# Mutations in a minibinder designed against Phytophthora ATG10

The target was the ubiquitin-like-conjugating enzyme ATG10 from Phytophthora, or possibly one domain of it. Its binding site was a largely helical surface bordered by loops, mixing hydrophobic and polar side chains. All structures and binding effects described here were predicted, not measured, and may be mistaken.

Target sequence: MRGSLSYEKFCMEADELVRRSHEVASKQEVGKDSCVATWEWRHGNRQHLDGDSYLVSTGNTRQYQVATILQPQNVKTALLEFHIVYHTIYQTPVLYFRALAVDGTPLPTSIITRHIQFPGSNSRSTFIAMEAHPVLGKPFSFLHPCETAAAMQLLQTQSCTAPMAQVPQYLLSWLSLVQPLTGISPLDYYSIR

Starting 63-residue binder: MKKEFKKIVKKAKKIVKEKGGELNADIFIHLFGQFLWKIPAKDFEEYEEEAEELFKEFEELLK

Predicted starting complex, target first:
């Protein structure tokens, strides 16, 4: 199927993303306001099954406003947790996410997702929904993968017509596709000097 | 759409300048996904020709 990848290929590319993210993060200067997102493997209890291993990035920050009676224009920091989970039916990565206050208190993700404008139709609210995390089994917000393969197919077409391009990594291209939601640029992993 | 492309290219040039690398086709491919976020999936086939034109425009910047 065009625009998809096997679980084996996903795992190979995920391994590289984990290594690159830590390598780049280890070279960043202390005290920078912006940090490169790092990725870690997590595993379920059935590692022989496709999709039981996934990537997690934590510590990603987003500002949001809280209105209270005492402080009507207060700005606070949310910690965003992003998961990259392989979907065995769509055969694409799928983004799952949640938001926490700095004290660990769960935040409704609608506070953060209200800033995201999706092209096309106002009815595209179906792109972000809630479902059980495929491995953890508890509710997470997710970006529905129904359009992912079509988008990746278009990106792969450009890769084939780019004679100076190296073989593009599916997962880094996929990160650019979801970057408006995550704020994580695949170019952050090119910053090694 | 062309306006968004110019913003992406400007960002790519800034990143490359800060990191000491060279602008290349891999950078374009890994930025182009953001452009697709603003295009409804029902229109992807319609935009394939525009995507090729934008890539050609980016290639001119590599020269």
């Amino acid at each position: 199927m065009r625009g998809s990848l096997s679980y084996e290929k996903f795992c190979m590319e995920a391994d590289e993303l984990v290594r690159r993210s830590h390598e780049v993060a280890s070279k960043q200067e202390v005290g920078k306001d912006s940090c490169v997102a790092t990725w870690e493997w997590r595993h379920g209890n059935r590692q022989h099954l496709d999709g039981d291993s996934y990537l997690v990035s934590t510590g990603n920050t987003r500002q949001y406003q809280v209105a209270t009676i005492l402080q009507p224009q207060n700005v606070k920091t949310a910690l965003l947790e992003f998961h990259i989970v392989y979907h065995t039916i769509y055969q694409t990565p799928v983004l799952y996410f949640r938001a926490l206050a700095v004290d660990g208190t769960p935040l409704p993700t609608s506070i953060i997702t209200r800033h995201i404008q999706f092209p096309g139709s106002n009815s595209r609210s179906t792109f972000i929904a809630m479902e059980a995390h495929p491995v953890l089994g508890k509710p997470f917000s997710f970006l529905h993968p129904c359009e992912t393969a079509a988008a990746m197919q278009l990106l792969q077409t450009q890769s084939c017509t780019a004679p100076m391009a190296q073989v593009p990594q599916y997962l880094l291209s996929w990160l650019s596709l979801v970057q408006p939601l995550t704020g994580i640029s695949p170019l952050d992993y090119y910053s090694i000097r | 759409m062309k306006k968004e492309f110019k913003k992406i290219v400007k960002k790519a040039k800034k990143i490359v300048k800060e990191k000491g690398g060279e602008l290349n086709a891999d950078i374009f491919i890994h930025l182009f996904g953001q452009f697709l976020w603003k295009i409804p999936a029902k229109d992807f086939e319609e935009y394939e020709e525009e995507a090729e034109e934008l890539f050609k425009e980016f290639e001119e910047l590599l020269k």

Each step was compared with the template, the best design up to that point. Residues numbered up to 63 belong to the binder, and those above 100 to the target.

## Step 1: tryptophan 37 to methionine

Trp37, on the binder's second helix, lay against the target's Ile116, Phe118, Leu143, Val178, Pro180 and Leu181. The methionine variant was flagged as probably looser than the template. It could not be placed reliably, suggesting that a slender, flexible chain could not replace the broad indole in this hydrophobic pocket.

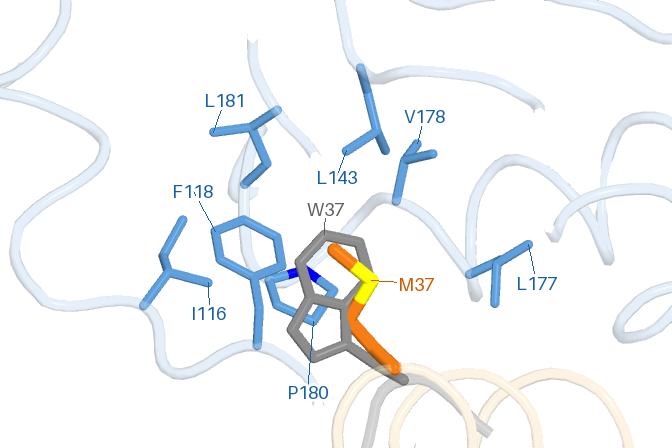
Tryptophan 37 (gray) to methionine (orange), with target residues including Ile116, Phe118 and Pro180 in blue. The close-ups each come from a single predicted structure, whose polar contacts are dashed; the text goes by what most predictions agree on, which may be fewer bonds.

## Step 2: phenylalanine 44 to valine

Phe44, on the third helix, covered the target's Ala150 and Ala151. The predicted effect of valine was a reduction in binding. No dependable arrangement emerged; valine was perhaps too short to reach the surface left open by these small alanines.

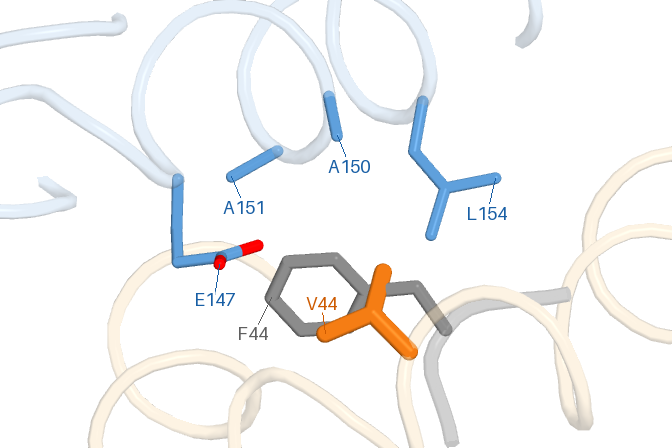
Phenylalanine 44 to valine, beside target Ala150, Ala151 and Leu154.

## Step 3: proline 40 to asparagine and alanine 51 to tyrosine

Pro40, in a loop, had no consistent target contact, while Ala51, on the third helix, grazed Leu154 and Gln158. The modelled double mutant was about as sticky as the template and was set aside. Asn40 brushed Ser123, and Tyr51 rested on Leu154 and hydrogen-bonded to the Leu155 backbone, with no evident net benefit.

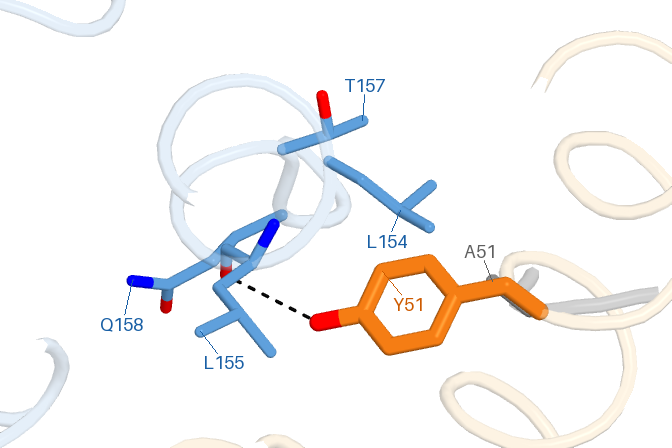
Alanine 51 to tyrosine, near target Leu154, Leu155 and Gln158.

## Step 4: isoleucine 27 to leucine and glutamine 34 to leucine

On the second helix, Ile27 touched Leu187 and Tyr190, while Gln34 hydrogen-bonded to Gln179 and, backbone to backbone, to Ser176. The paired leucines were estimated to diminish binding. The binder's position became uncertain, and either the altered branching at 27 or the lost polarity at 34 could have been responsible.

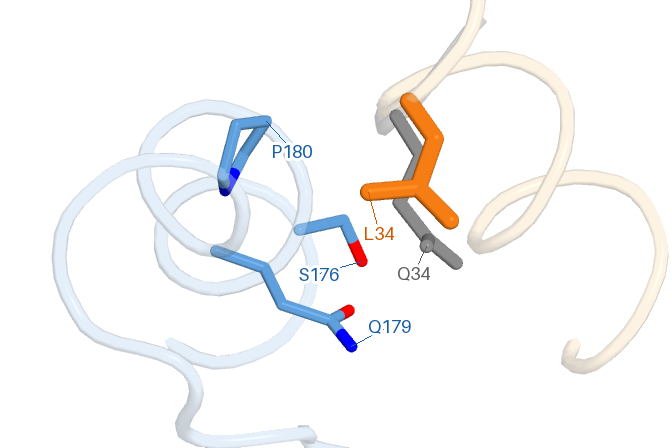
Glutamine 34 to leucine, with target Ser176, Gln179 and Pro180.

## Step 5: histidine 30 to phenylalanine

His30, on the second helix, sat against Leu172, Pro186 and Tyr190, with a backbone hydrogen bond to Ser176. Phenylalanine was predicted to bind more tightly and entered the template. It kept the hydrophobic neighbours and added Ser173 and Leu187, although the Ser176 bonds from both this position and Gly33 disappeared. A nonpolar ring apparently suited this patch well enough to outweigh those losses.

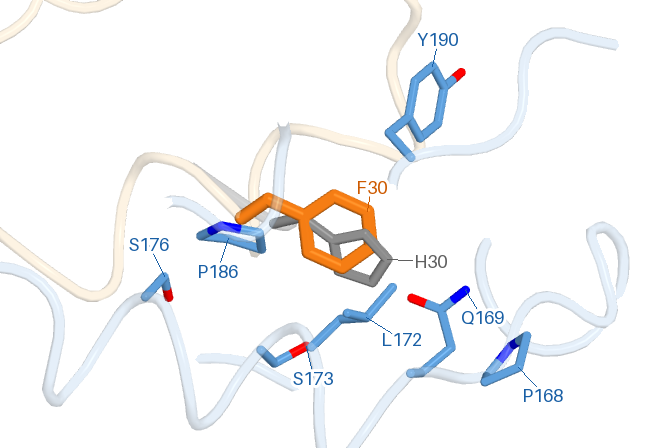
Histidine 30 to phenylalanine, among target Leu172, Ser173, Pro186 and Tyr190.

## Step 6: phenylalanine 32 to asparagine and proline 40 to aspartate

Phe32, on the second helix, leaned on Leu155, and Pro40 now lightly touched Glu147. The computed effect of the pair was a large reduction in binding. No convincing complex was obtained. Lost hydrophobic cover and repulsion between Asp40 and Glu147 were both plausible causes, which this step could not separate.

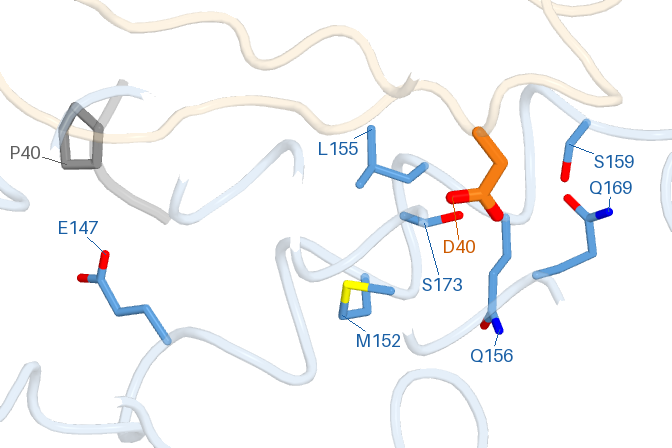
Proline 40 to aspartate, with the variant overlaid on the earlier design's pose and target Glu147, Met152 and Leu155 drawn.

## Step 7: alanine 25 to asparagine

Ala25, early in the second helix, made no lasting contact with the target. Asparagine left the modelled binder neither clearly more nor less sticky and was not retained. It too found no stable partner, consistent with a position outside the interface.

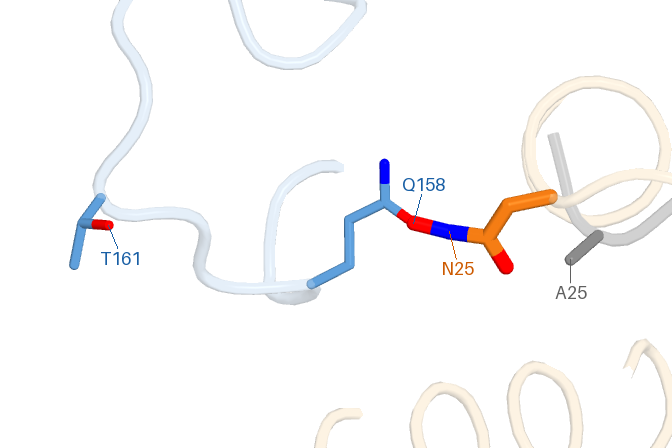
Alanine 25 to asparagine, with target Gln158 and Thr161.

## Step 8: glutamine 34 to lysine

Gln34 now lay along Gln179 and Pro180, its backbone still bonded to that of Ser176. Lysine was estimated to leave binding essentially unchanged, so the template stood. It preserved the Pro180 contact and the backbone bond, which requires no particular side chain, while the binder's Phe55 gained contact with Gln158.

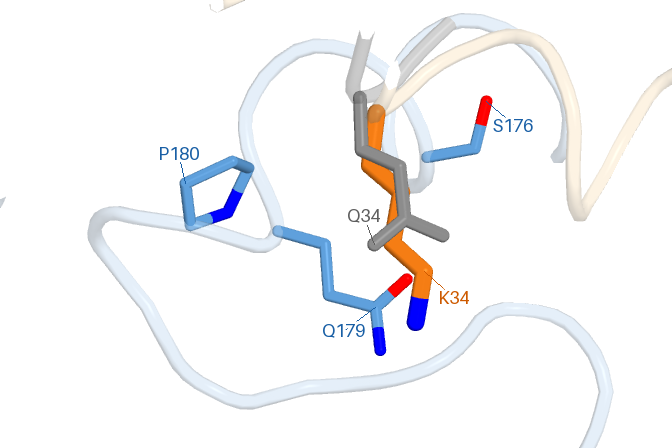
Glutamine 34 to lysine, beside target Ser176, Gln179 and Pro180.

## Step 9: glutamate 48 to phenylalanine

Glu48, on the third helix, only skimmed Leu154 and Gln158. Phenylalanine was flagged as probably indistinguishable from the template and was dropped. The ring met Gln153 and Leu154, while Ala51 settled against Leu154 and Phe55 against Gln158. This extra contact may have been too exposed to matter.

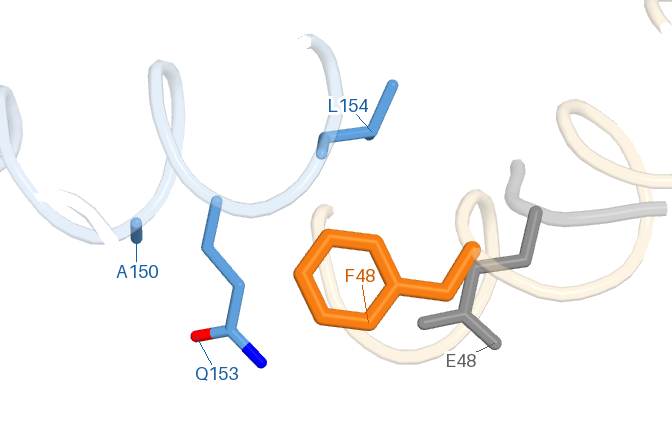
Glutamate 48 to phenylalanine, near target Ala150, Gln153 and Leu154.

## Step 10: aspartate 26 to leucine and glutamine 34 to lysine

Asp26, on the second helix, brushed Ala165, and Gln34 contacted Ser176, Gln179 and Pro180. The predicted effect was an improvement, and both mutations were carried forward. Leu26 reached Pro168 and Tyr190, while Lys34 kept glutamine's partners. Elsewhere, Glu52 gained a backbone hydrogen bond to Gln158, although Lys19 and Leu31 lost contacts. Since lysine alone had been neutral, replacing a charge with a hydrophobic group at 26 probably supplied the gain, alone or in concert with it.

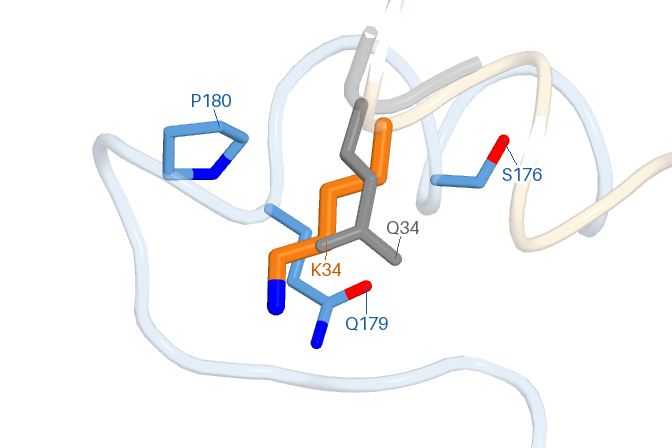
Glutamine 34 to lysine, with target Ser176, Gln179 and Pro180.

## Step 11: lysine 38 to isoleucine

Lys38, at the end of the second helix, made only glancing contact with Phe118, Asn122 and Ser123. Isoleucine rendered the modelled binder far less sticky. It yielded no trustworthy placement, and such light original contacts did not explain so large a loss.

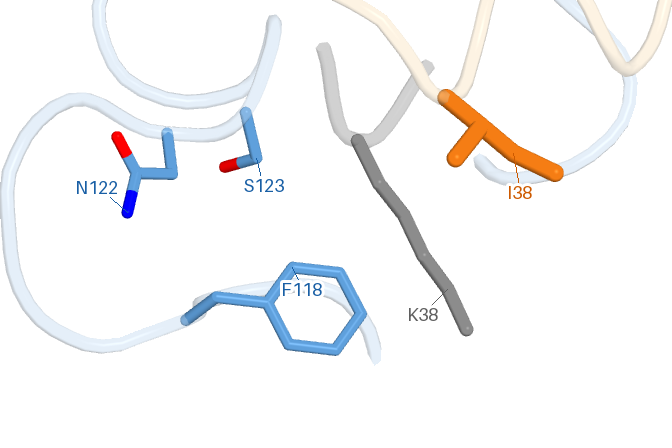
Lysine 38 to isoleucine, with the variant overlaid on the earlier design's pose near target Phe118, Asn122 and Ser123.

## Step 12: phenylalanine 32 to histidine

Phe32 now covered both Leu154 and Leu155. Histidine was estimated to diminish binding sharply. The complex could not be modelled with confidence. As with the earlier asparagine variant, a polar side chain seemed a poor match for these leucines, even when it was aromatic.

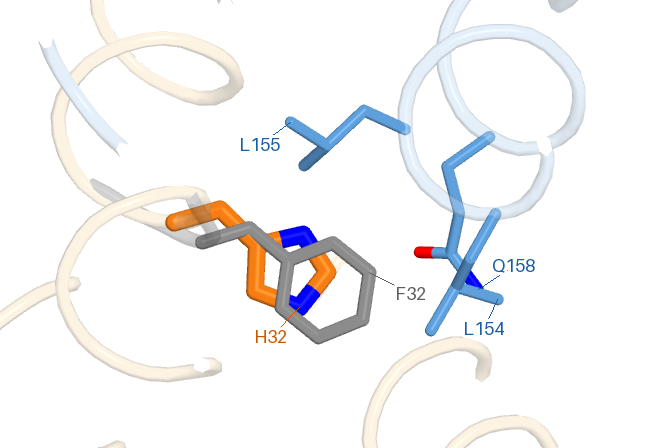
Phenylalanine 32 to histidine, against target Leu154, Leu155 and Gln158.

## Step 13: phenylalanine 30 to alanine

Phe30 was enclosed by Leu172, Ser173, Ser176, Pro186, Leu187 and Tyr190. The alanine variant was predicted to be much looser than the template. Ala30 retained only Pro186 and Leu187, and Glu52 lost its bond to Gln158. Leu26 and Ile29 picked up contacts nearby but evidently could not make up for the missing ring.

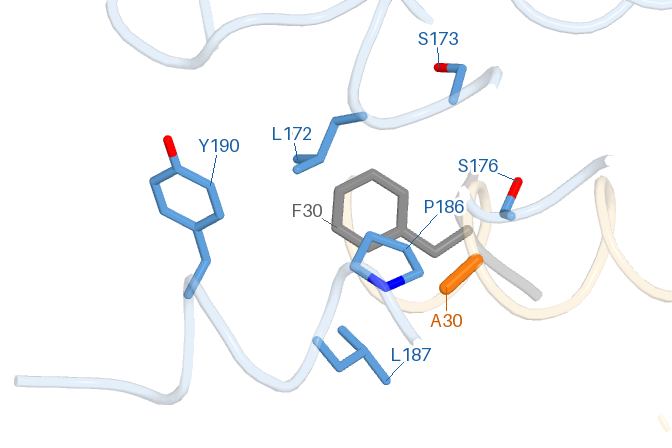
Phenylalanine 30 to alanine, among target Leu172, Pro186, Leu187 and Tyr190.

## Step 14: phenylalanine 55 to methionine

Phe55, on the third helix, rested on Gln158 and Ser159. Methionine improved computed binding and joined the template. It touched only Gln158, while Ile27 gained contact with Ile192. A flexible chain at this polar edge may have let the binder seat better, although the contacts offered no clear explanation.

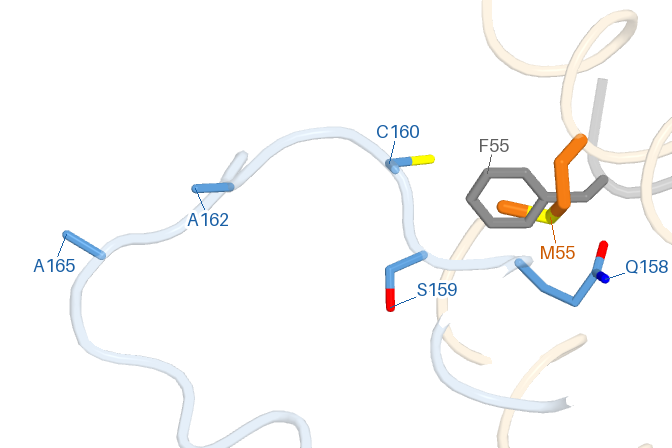
Phenylalanine 55 to methionine, beside target Gln158, Ser159 and Cys160.

## Step 15: phenylalanine 30 to tyrosine

In this template Phe30 lay among Leu172, Ser173, Pro186 and Leu187. Tyrosine made the modelled binder far less sticky. Its ring left Leu172 and Ser173 for Ser176, Gln179 and Ser185, and Lys34 lost both Pro180 and its backbone bond to Ser176. The added hydroxyl probably could not be accommodated in the hydrophobic patch and so displaced the helix.

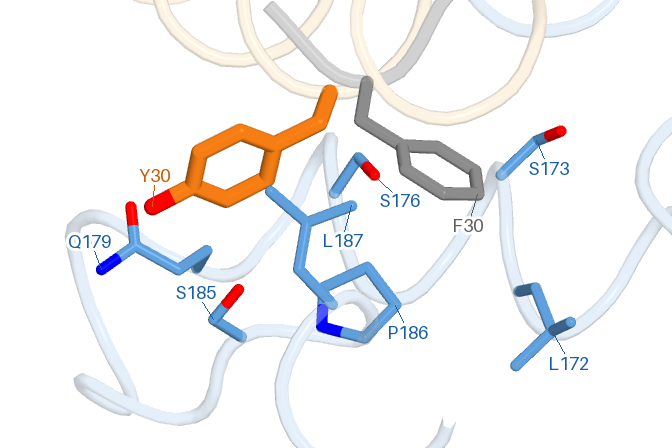
Phenylalanine 30 to tyrosine, with target Leu172, Ser176, Gln179 and Pro186.

## Step 16: tryptophan 37 to methionine

Trp37 now contacted Ile116, Arg124, Ser125, Leu143, Pro180 and Leu181, and formed a hydrogen bond between its backbone and that of Arg124. Methionine was estimated to weaken binding greatly. It touched only Phe118, Leu177 and Pro180, and the backbone bond was gone. As in the first step, the pocket appeared to need tryptophan's bulk.

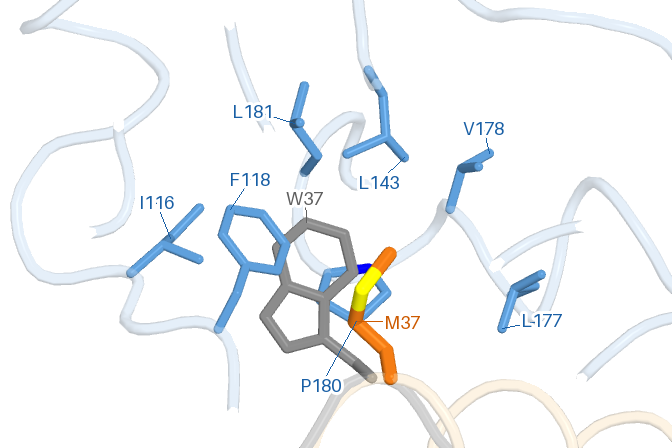
Tryptophan 37 to methionine, among target Phe118, Leu143, Leu177 and Pro180.

## The resulting design and the target's preferences

The best design came from step 14 and carried Leu26, Phe30, Lys34 and Met55. It was predicted to bind far better than the starting design, with a confidently modelled interface.

Final sequence: MKKEFKKIVKKAKKIVKEKGGELNALIFIFLFGKFLWKIPAKDFEEYEEEAEELMKEFEELLK

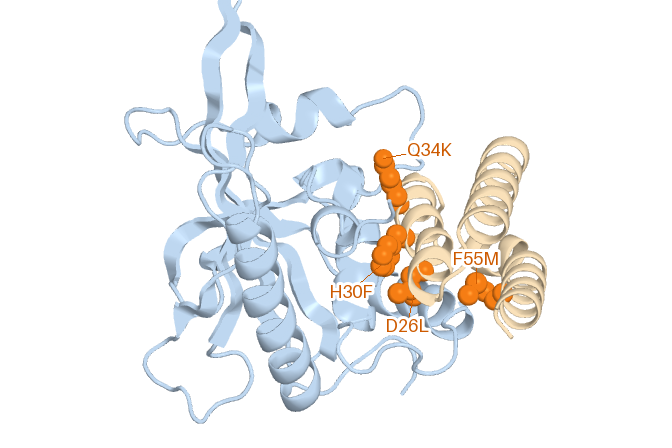
The final complex, with the target in pale blue, the binder in pale orange and the mutated side chains as orange spheres.

The predictions favoured an interface carried by large hydrophobic side chains: Trp37 in the pocket lined by the target's Ile116, Leu143, Pro180 and Leu181, Phe30 between Leu172 and Pro186, Phe32 on Leu154 and Leu155, and Phe44 over Ala150 and Ala151. Around these anchors, they favoured methionine at 55, lysine over isoleucine at 38, and probably leucine at 26. Position 34 accepted glutamine or lysine, both preserving the backbone bond to Ser176.

The changes to avoid, by these predictions, were smaller side chains at 30, 37 or 44 and polar groups at 30 or 32, even a single hydroxyl on Phe30. Added aromatic bulk at 48 or 51 brought new contacts but no clear computed gain.